Sequence variants of a minibinder against an actinomycete GABA permease

The target was a protein from Actinomycetes annotated as a GABA permease, of which the sequence used may be a single domain. The binding site comprised a strand near its C terminus, neighbouring loops, and helical surfaces bearing leucines and basic residues.

Target sequence: MTRYLVVAHETVTNPELLKQVRAVREQDREAEFVLLVPATPVRHLLFRRGDERDADVAAHKLADRARTLFAKRGVPLSDVRVGAPDPIEAIDGEVERNPGYAGFIISTLPEEKSRWLRMDLPRAVGAKYGLPVHHVVATQDYTLGDLP

Starting binder, 78 residues: SEYEEKKARRDEMYAELFDELEELAERYGAESVLPRIESYGETAETLGYKVSLRGDPEDISEELLAEARALVREYAAQ

The two are predicted to dock like this:
């Protein structure tokens, strides 16, 4: 049994992430997937008034949507967790509490929009743990318009 | 500042739009769909918001997009 740590925030619903998870499962039929959503500050995103502007609440909402999506698409997540706001710290804490991951799947926005990619998160994780890192870049939003 | 006051008003107004887009997606059974409203611009004059849906293409129908775009246009007229 091999466990992969899937790391994502606002890109959890990105079709390319699910495609990558399936590709890993095709290579390893006993693969299990744990989703880690860092409680990244939501400075550039709007959520419902009230608790939904809390970084922790936003991360839990994303985690819930991902769990539903992955189950609907036949690749159920073994577990879903919200971690520290800093993605390196979130990954470190998860690996410390639950050792034995076989690799990582890290989902980011494109470099122009991704703080995680500008900090070189995939390379840093790969170098730190010496494990495979599958990097997925979200490339698709359906534009609705612009507001003043 | 003028920028901060304008952004605070807009953030609150568009949080209502976020709720409406989320409810709209739920009416279509679009479980993977999450609205995104991103602010841009660093001054009151350049402040703007980009609105999009992100999710599984199977969940984003032409009808959903049409209604979502109409809703955004309603907010833009305010």
């Amino acid at each position: 049994m091999t466990r992969y740590l899937v790391v994502a925030h606002e890109t959890v619903t990105n079709p390319e992430l699910l495609k990558q998870v399936r590709a890993v499962r095709e290579q390893d039929r006993e693969a299990e997937f744990v989703l880690l959503v860092p409680a990244t500050p939501v400075r550039h995103l709007l959520f419902r008034r009230g608790d939904e502007r809390d970084a922790d609440v936003a991360a839990h909402k994303l985690a819930d949507r991902a769990r539903t999506l992955f189950a609907k698409r036949g690749v159920p997540l073994s577990d879903v967790r919200v971690g520290a706001p800093d993605p390196i710290e979130a990954i470190d804490g998860e690996v410390e509490r639950n050792p034995g991951y076989a690799g990582f799947i890290i989902s980011t926005l494109p470099e122009e929009k991704s703080r995680w990619l500008r900090m070189d998160l995939p390379r840093a994780v790969g170098a730190k743990y010496g494990l495979p890192v599958h990097h997925v870049v979200a490339t698709q939003d359906y534009t609705l318009g612009d507001l003043p | 500042s003028e920028y901060e006051e304008k952004k605070a008003r807009r953030d609150e107004m568009y949080a209502e739009l976020f709720d409406e887009l989320e409810e709209l997606a739920e009416r279509y059974g679009a479980e993977s769909v999450l609205p995104r409203i991103e602010s841009y611009g660093e001054t009151a004059e350049t402040l703007g918001y980009k609105v999009s849906l992100r999710g599984d293409p199977e969940d984003i129908s032409e009808e959903l997009l049409a209604e979502a775009r109409a809703l955004v246009r309603e907010y833009a007229a305010q």

All structures and outcomes were computed, with the effect of each mutation inferred from the modelled interface rather than measured. Target residues are identified as such below, and all others belong to the binder. In the starting model, the binder's second strand paired with the target strand spanning Tyr142 to Leu147, while its first helix and the following loop lay against target Lys61, Arg65 and Leu69. Each variant was made from, and compared with, the running best.

F18E+L65W was predicted to stabilize the complex greatly and became the running best. In the first helix, Phe18 had rested on target Leu46, whereas Glu18 also reached target Leu45 and hydrogen-bonded to the backbone of target Leu46. In the second helix, Leu65 had touched target Tyr142, and the larger Trp65 extended over target Thr143 and Leu144 as well. Broader coverage of the strand may have helped, but neither mutation was tested alone.

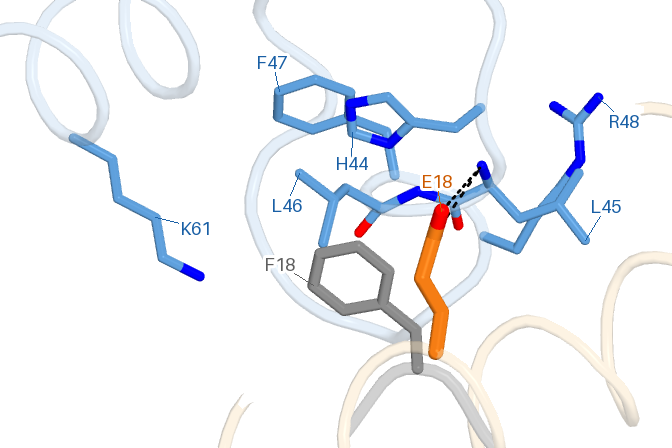
F18E near target Leu45 and Leu46, with the old side chain in gray, the new one in orange and target residues in blue. These views use one predicted model apiece and draw its polar contacts as dashes; the text counts only contacts that most of the models share.

D11E+L34T was predicted to bind more weakly. In the first helix, Glu11 stayed against target Leu45 but lost the salt bridge Asp11 had made with target Arg48. On the first strand, Thr34 hydrogen-bonded to target Arg65, where Leu34 had packed. Either the lost charge pair or the reduced nonpolar contact could have been responsible.

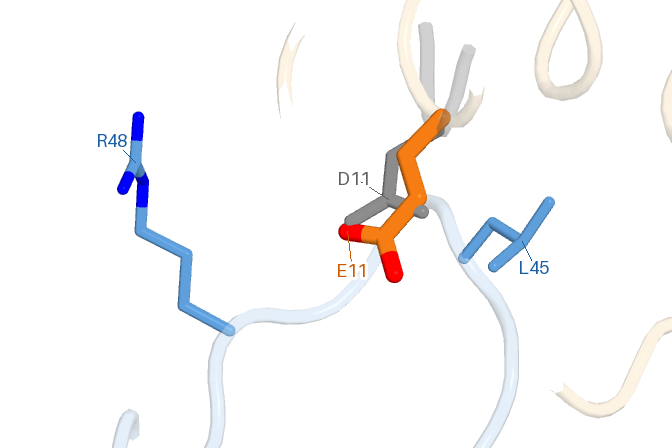
D11E beside target Leu45 and Arg48.

D56S was predicted to destabilize the complex. Asp56, in the loop after the second strand, had lain against target Pro15 and formed a salt bridge with target Arg73. The neutral serine made no lasting contact, suggesting that a negative charge helped secure this loop.

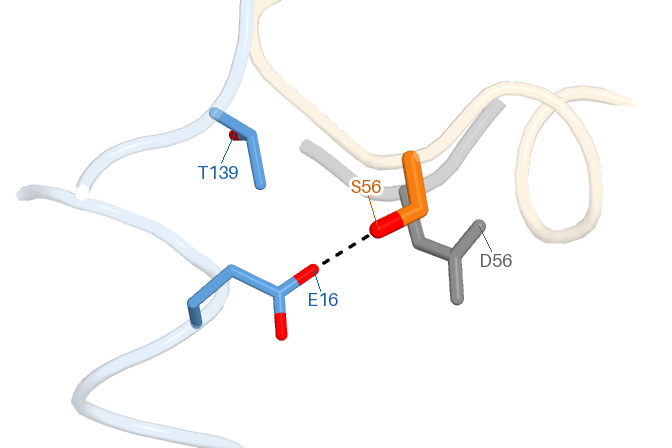
D56S with target Glu16 and Thr139, the old binder superimposed on the new pose.

With S32A, binding was predicted to be much weaker, and the binder could not be placed reliably. Ser32, in the loop after the first helix, had touched target Leu69 and hydrogen-bonded through its backbone to target Thr13. Alanine has the same backbone, so the missing hydroxyl may have shaped the loop, although the contacts did not establish this.

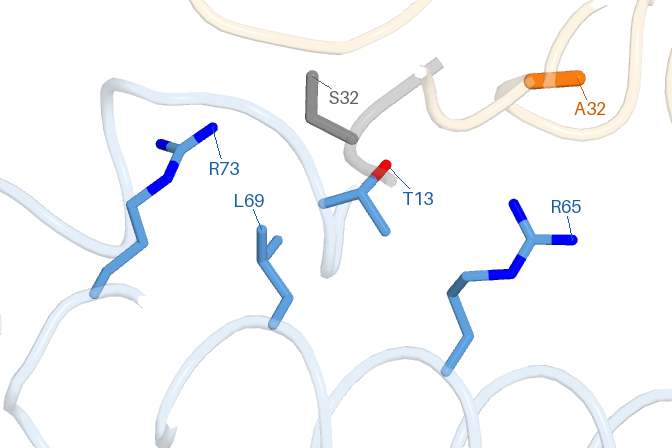
S32A near target Thr13, Arg65, Leu69 and Arg73, the variant superimposed on the earlier pose.

E18H was predicted to bind more tightly and was carried forward. His18 remained against target Leu46 but gave up the glutamate's hydrogen bond and its contact with target Leu45. Elsewhere, Ser52 gained a hydrogen bond to target Asp141. A largely neutral ring may suit the leucine surface better than a carboxylate, though the local contacts alone did not explain the gain.

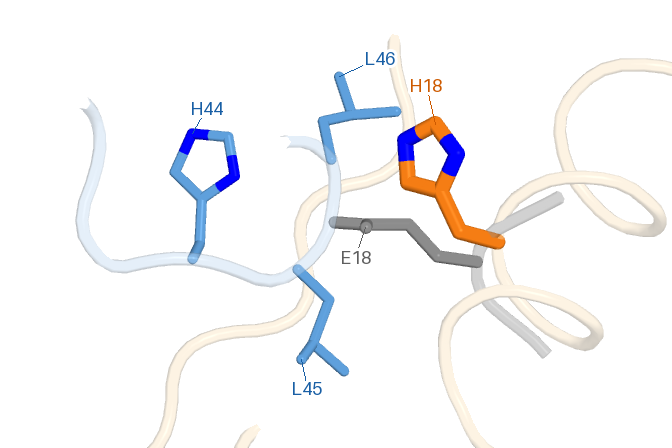
E18H beside target His44, Leu45 and Leu46.

A large destabilization was predicted for S32R. Arg32 preserved the backbone bond to target Thr13 but moved from target Leu69 to target Pro15, bringing its positive charge near target Arg73. The neighbouring Val33 lost its backbone bond to target Arg65. Bulk and repulsion probably disturbed the loop, and new contacts along the first helix did not compensate.

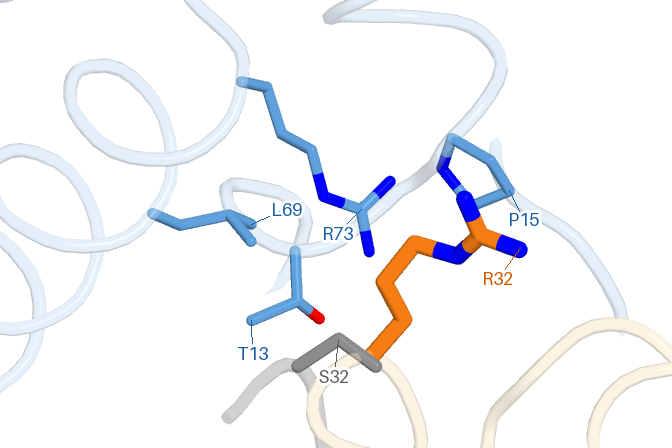
S32R among target Thr13, Pro15, Leu69 and Arg73.

E31K+E38F was predicted to bind far more weakly. Glu31 in the loop and Glu38 on the first strand had formed salt bridges with target Lys72 and Lys113, respectively. Lys31 found no steady partner, Phe38 only grazed target His44 and Leu46, and Ser32 lost its contacts. Placing a positive charge near the basic helix was one plausible cause.

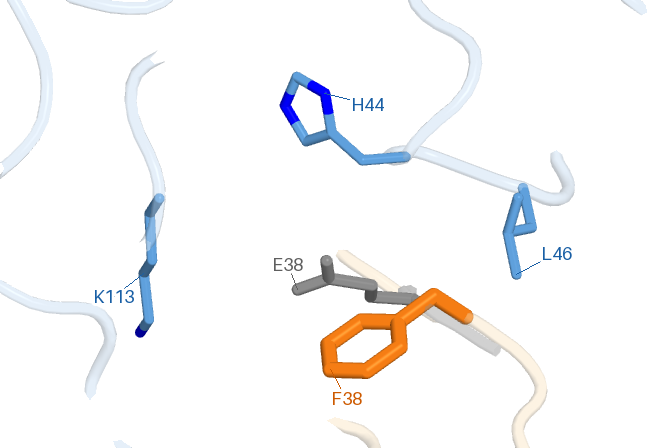
E38F near target His44, Leu46 and Lys113.

For Y40H+D56E, the prediction was a less stable complex. On the first strand, the shorter His40 lost the hydrogen bond from Tyr40 to target Asp146. Glu56 retained the aspartate's contacts with target Pro15 and Arg73, but the adjacent Pro57 left target Tyr142. Either the missing bond or a loop displaced by the longer acid could account for this.

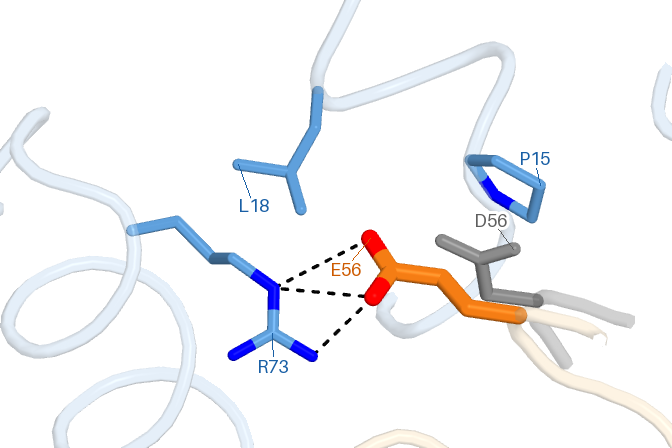
D56E with target Pro15, Leu18 and Arg73.

L53S was predicted to destabilize the complex severely, leaving no dependable binding mode. Leu53, on the second strand, had paired through its backbone with target Tyr142 while its side chain lay on target Leu144. Serine can form the same backbone bonds, so the pairing apparently needed hydrophobic support as well.

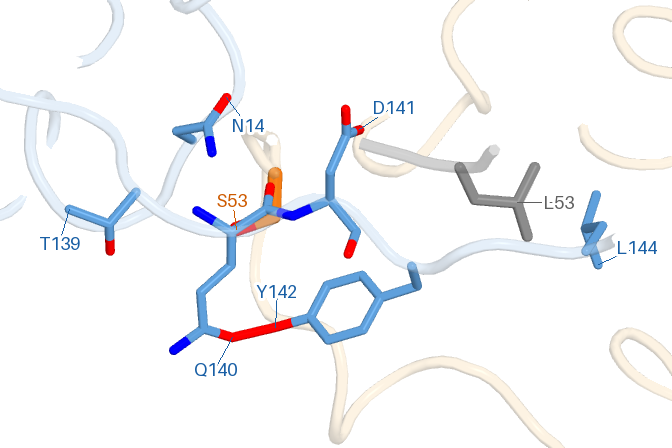
L53S near target Tyr142 and Leu144, the variant superimposed on the earlier pose.

Y14F left predicted binding essentially unchanged and was not adopted. In the first helix, Phe14 still lay on target Leu147 but lacked the tyrosine's hydrogen bond to the backbone of target Pro148. Ile37, Tyr49 and Tyr75 gained nonpolar contacts. The ring therefore seemed more important than its hydroxyl.

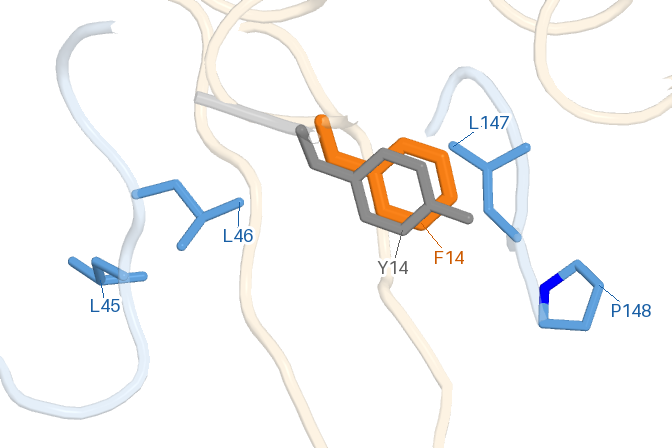
Y14F with target Leu45, Leu46, Leu147 and Pro148.

Much weaker binding was predicted for V51S+P57N, which had no well-defined position on the target. Val51, on the second strand, had made backbone bonds with target Leu144 and Gly145 and nestled against target Leu144 and Leu147. Pro57 had rested on target Tyr142. Both replacements put polar groups against hydrophobic partners, and their effects could not be separated.

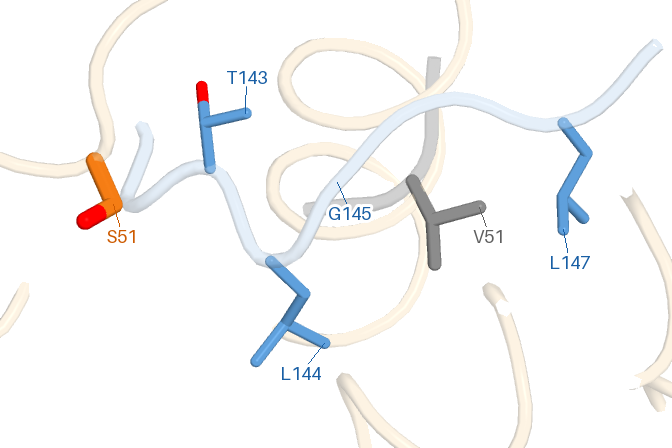
V51S beside target Thr143 to Gly145 and Leu147, the variant superimposed on the earlier pose.

R54M had no appreciable effect on predicted stability and was not retained. Arg54, on the second strand, had touched target Asn14 and formed a salt bridge with target Asp141. Met54 instead contacted target Thr11, while Lys50 took up the pairing with target Asp141, which may explain why the arginine was dispensable.

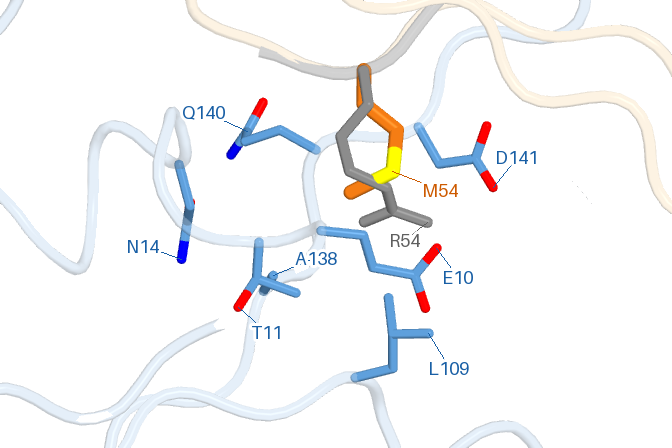
R54M near target Glu10, Thr11, Asn14 and Asp141.

The L34W+S52M variant was predicted to bind less tightly. Trp34 added target Leu62 to the leucine's contact with target Arg65. On the second strand, Met52 spread across target Asp141 to Thr143 but lost the serine's hydrogen bond to target Asp141. The extra packing brought no net benefit, perhaps because of crowding or the lost polar partner.

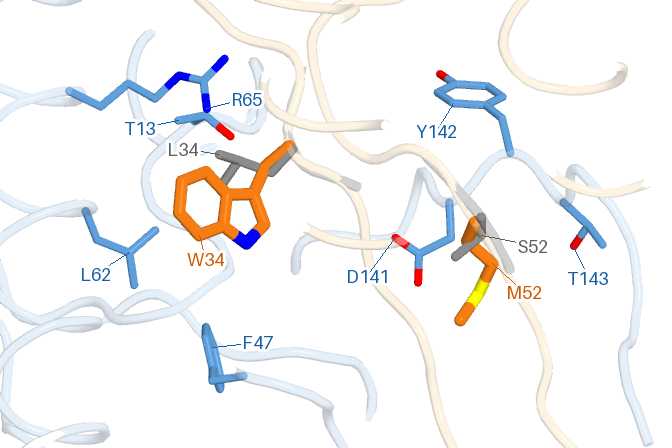
L34W and S52M with target Leu62, Arg65 and Asp141 to Thr143.

S32E+L34M was predicted to lower stability sharply. Glu32 kept the contact with target Leu69 but lost the backbone bond to target Thr13, while Met34 reached target Thr13 and Leu62 in addition to target Arg65. Val33 again lost its backbone bond. This resemblance to S32R pointed toward position 32, although Met34 may have contributed.

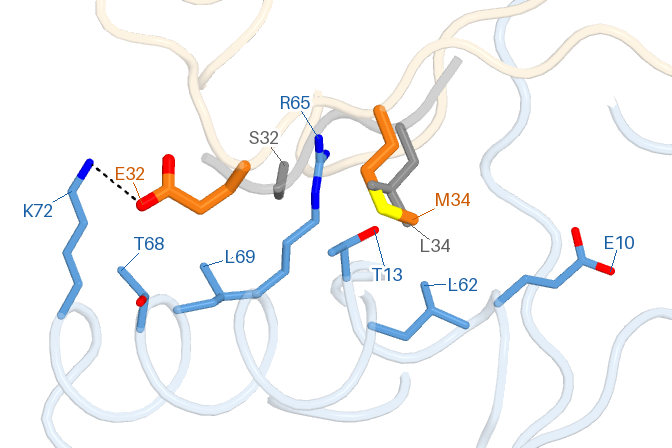
S32E and L34M among target Thr13, Leu62, Arg65 and Leu69.

R54K+G55H was predicted to weaken binding greatly, and the binder shifted on the target. Lys54 lost the arginine's contacts with target Asn14 and Asp141. Gly55 had skirted target Thr13 to Pro15 and Tyr142, whereas His55 made no sustained contact. Since methionine had been tolerated at 54, the likelier cause was a side chain at 55, where the loop may need glycine's small size or flexibility.

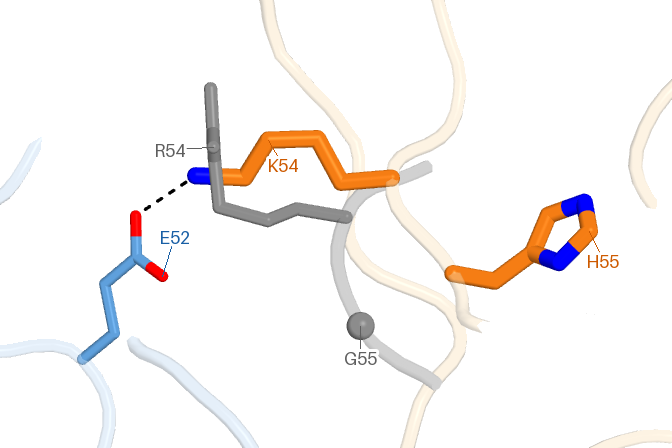
R54K and G55H with target Glu52, the old binder superimposed on the new pose.

E31L+R54L was predicted to stabilize the complex and became the running best. Leu31 gave up the salt bridge with target Lys72 and only brushed the surrounding surface. Leu54 packed against target Glu10 and Asp141 in place of the arginine's salt bridge. Meanwhile, Lys50 paired with target Asp141 and Glu26 with target Lys61. Better packing and redistributed charge pairs may both have helped, but neither leucine could be credited alone.

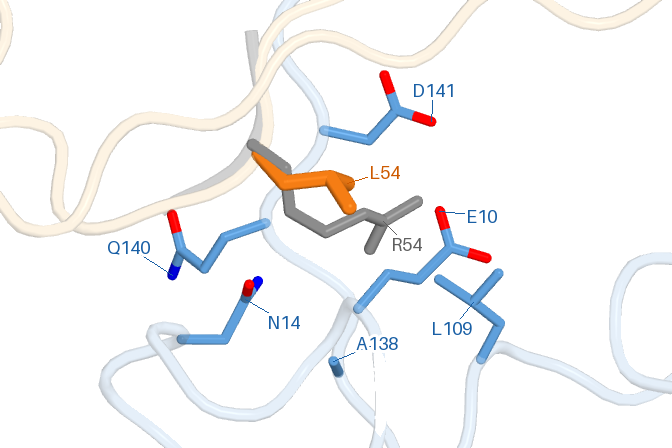
R54L near target Glu10, Asn14, Leu109 and Asp141.

With E26D+G48S, predicted binding stayed about the same, and the running best stood. In the first helix, the shorter Asp26 kept the salt bridge to target Arg65 but not that to target Lys61. On the second strand, Ser48 was as peripheral to target Leu147 as the glycine had been. Tyr40 also lost its hydrogen bond to target Asp146, suggesting some tolerance at these margins.

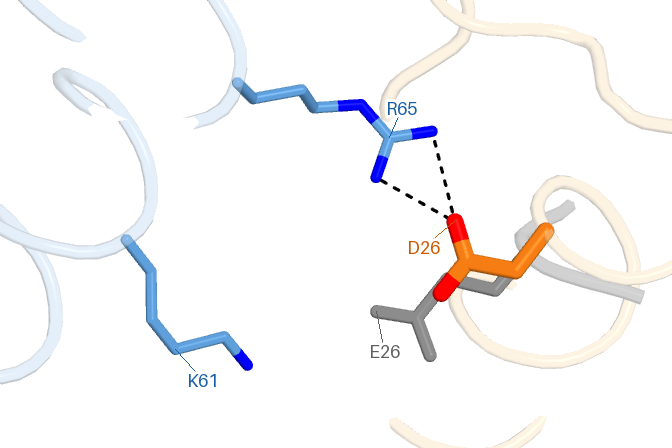
E26D facing target Lys61 and Arg65.

P57T+D59Q was predicted to destabilize the complex markedly. Thr57 still touched target Tyr142, but Gln59, in the same loop, could not reproduce the salt bridge from Asp59 to target Arg73. Losing that charge would be consistent with the D56S result, although removing the proline may also have loosened the loop.

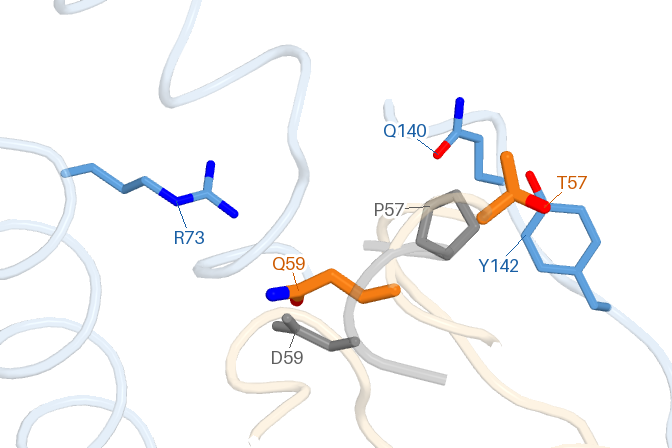
P57T and D59Q with target Arg73, Gln140 and Tyr142.

S32V+V33A was predicted to bind much more weakly. Val32 retained the serine's contacts with target Thr13 and Leu69, whereas Ala33 lost the valine's backbone bond to target Arg65. Glu26 also parted from target Lys61. Either mutation could have altered the loop's shape and so misaligned its backbone.

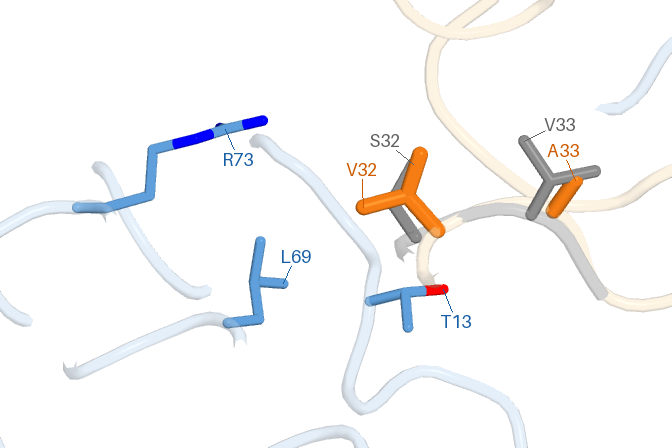
S32V and V33A near target Thr13, Leu69 and Arg73.

The best design overall carried F18H+E31L+R54L+L65W. It had a confidently modelled interface and was predicted to bind far more tightly than the starting binder.

Final sequence: SEYEEKKARRDEMYAELHDELEELAERYGALSVLPRIESYGETAETLGYKVSLLGDPEDISEELWAEARALVREYAAQ

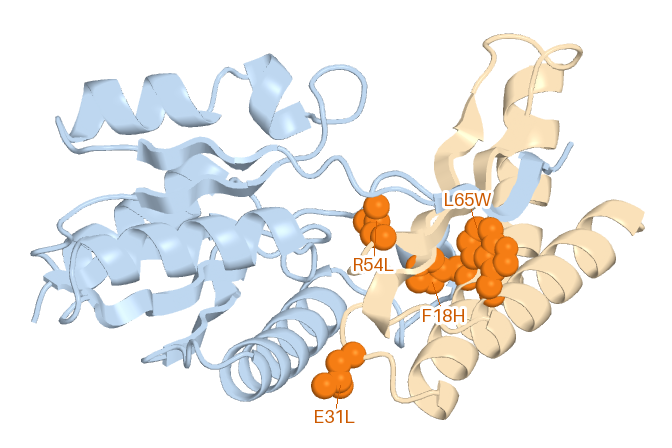
The final complex, with the target in pale blue, the binder in pale orange and side chains that differ from the start as orange spheres.

The predictions favored a binder that paired a strand with target Tyr142 to Leu147 and covered that segment with hydrophobic side chains. Leu53 had the most direct support, accompanied by Val51, Pro57, Trp65 and a ring at 14, either tyrosine or phenylalanine. Histidine was preferred to glutamate at 18, and leucines at 31 and 54 were favored as a pair, so not every salt bridge needed preserving.

The predictions also favored acidic residues facing the target's basic helix, particularly Asp56 and probably Asp59 opposite target Arg73. Every variant replacing Ser32 fared much worse, arguing for this small polar residue alongside Val33, with their backbones bonded to target Thr13 and Arg65. Retaining Gly55 and Leu34 was supported only by paired mutations. The changes to avoid, on these predictions, were polar residues at the strand's hydrophobic positions, added positive charge near target Lys72 and Arg73, and extra bulk at 32 or 55.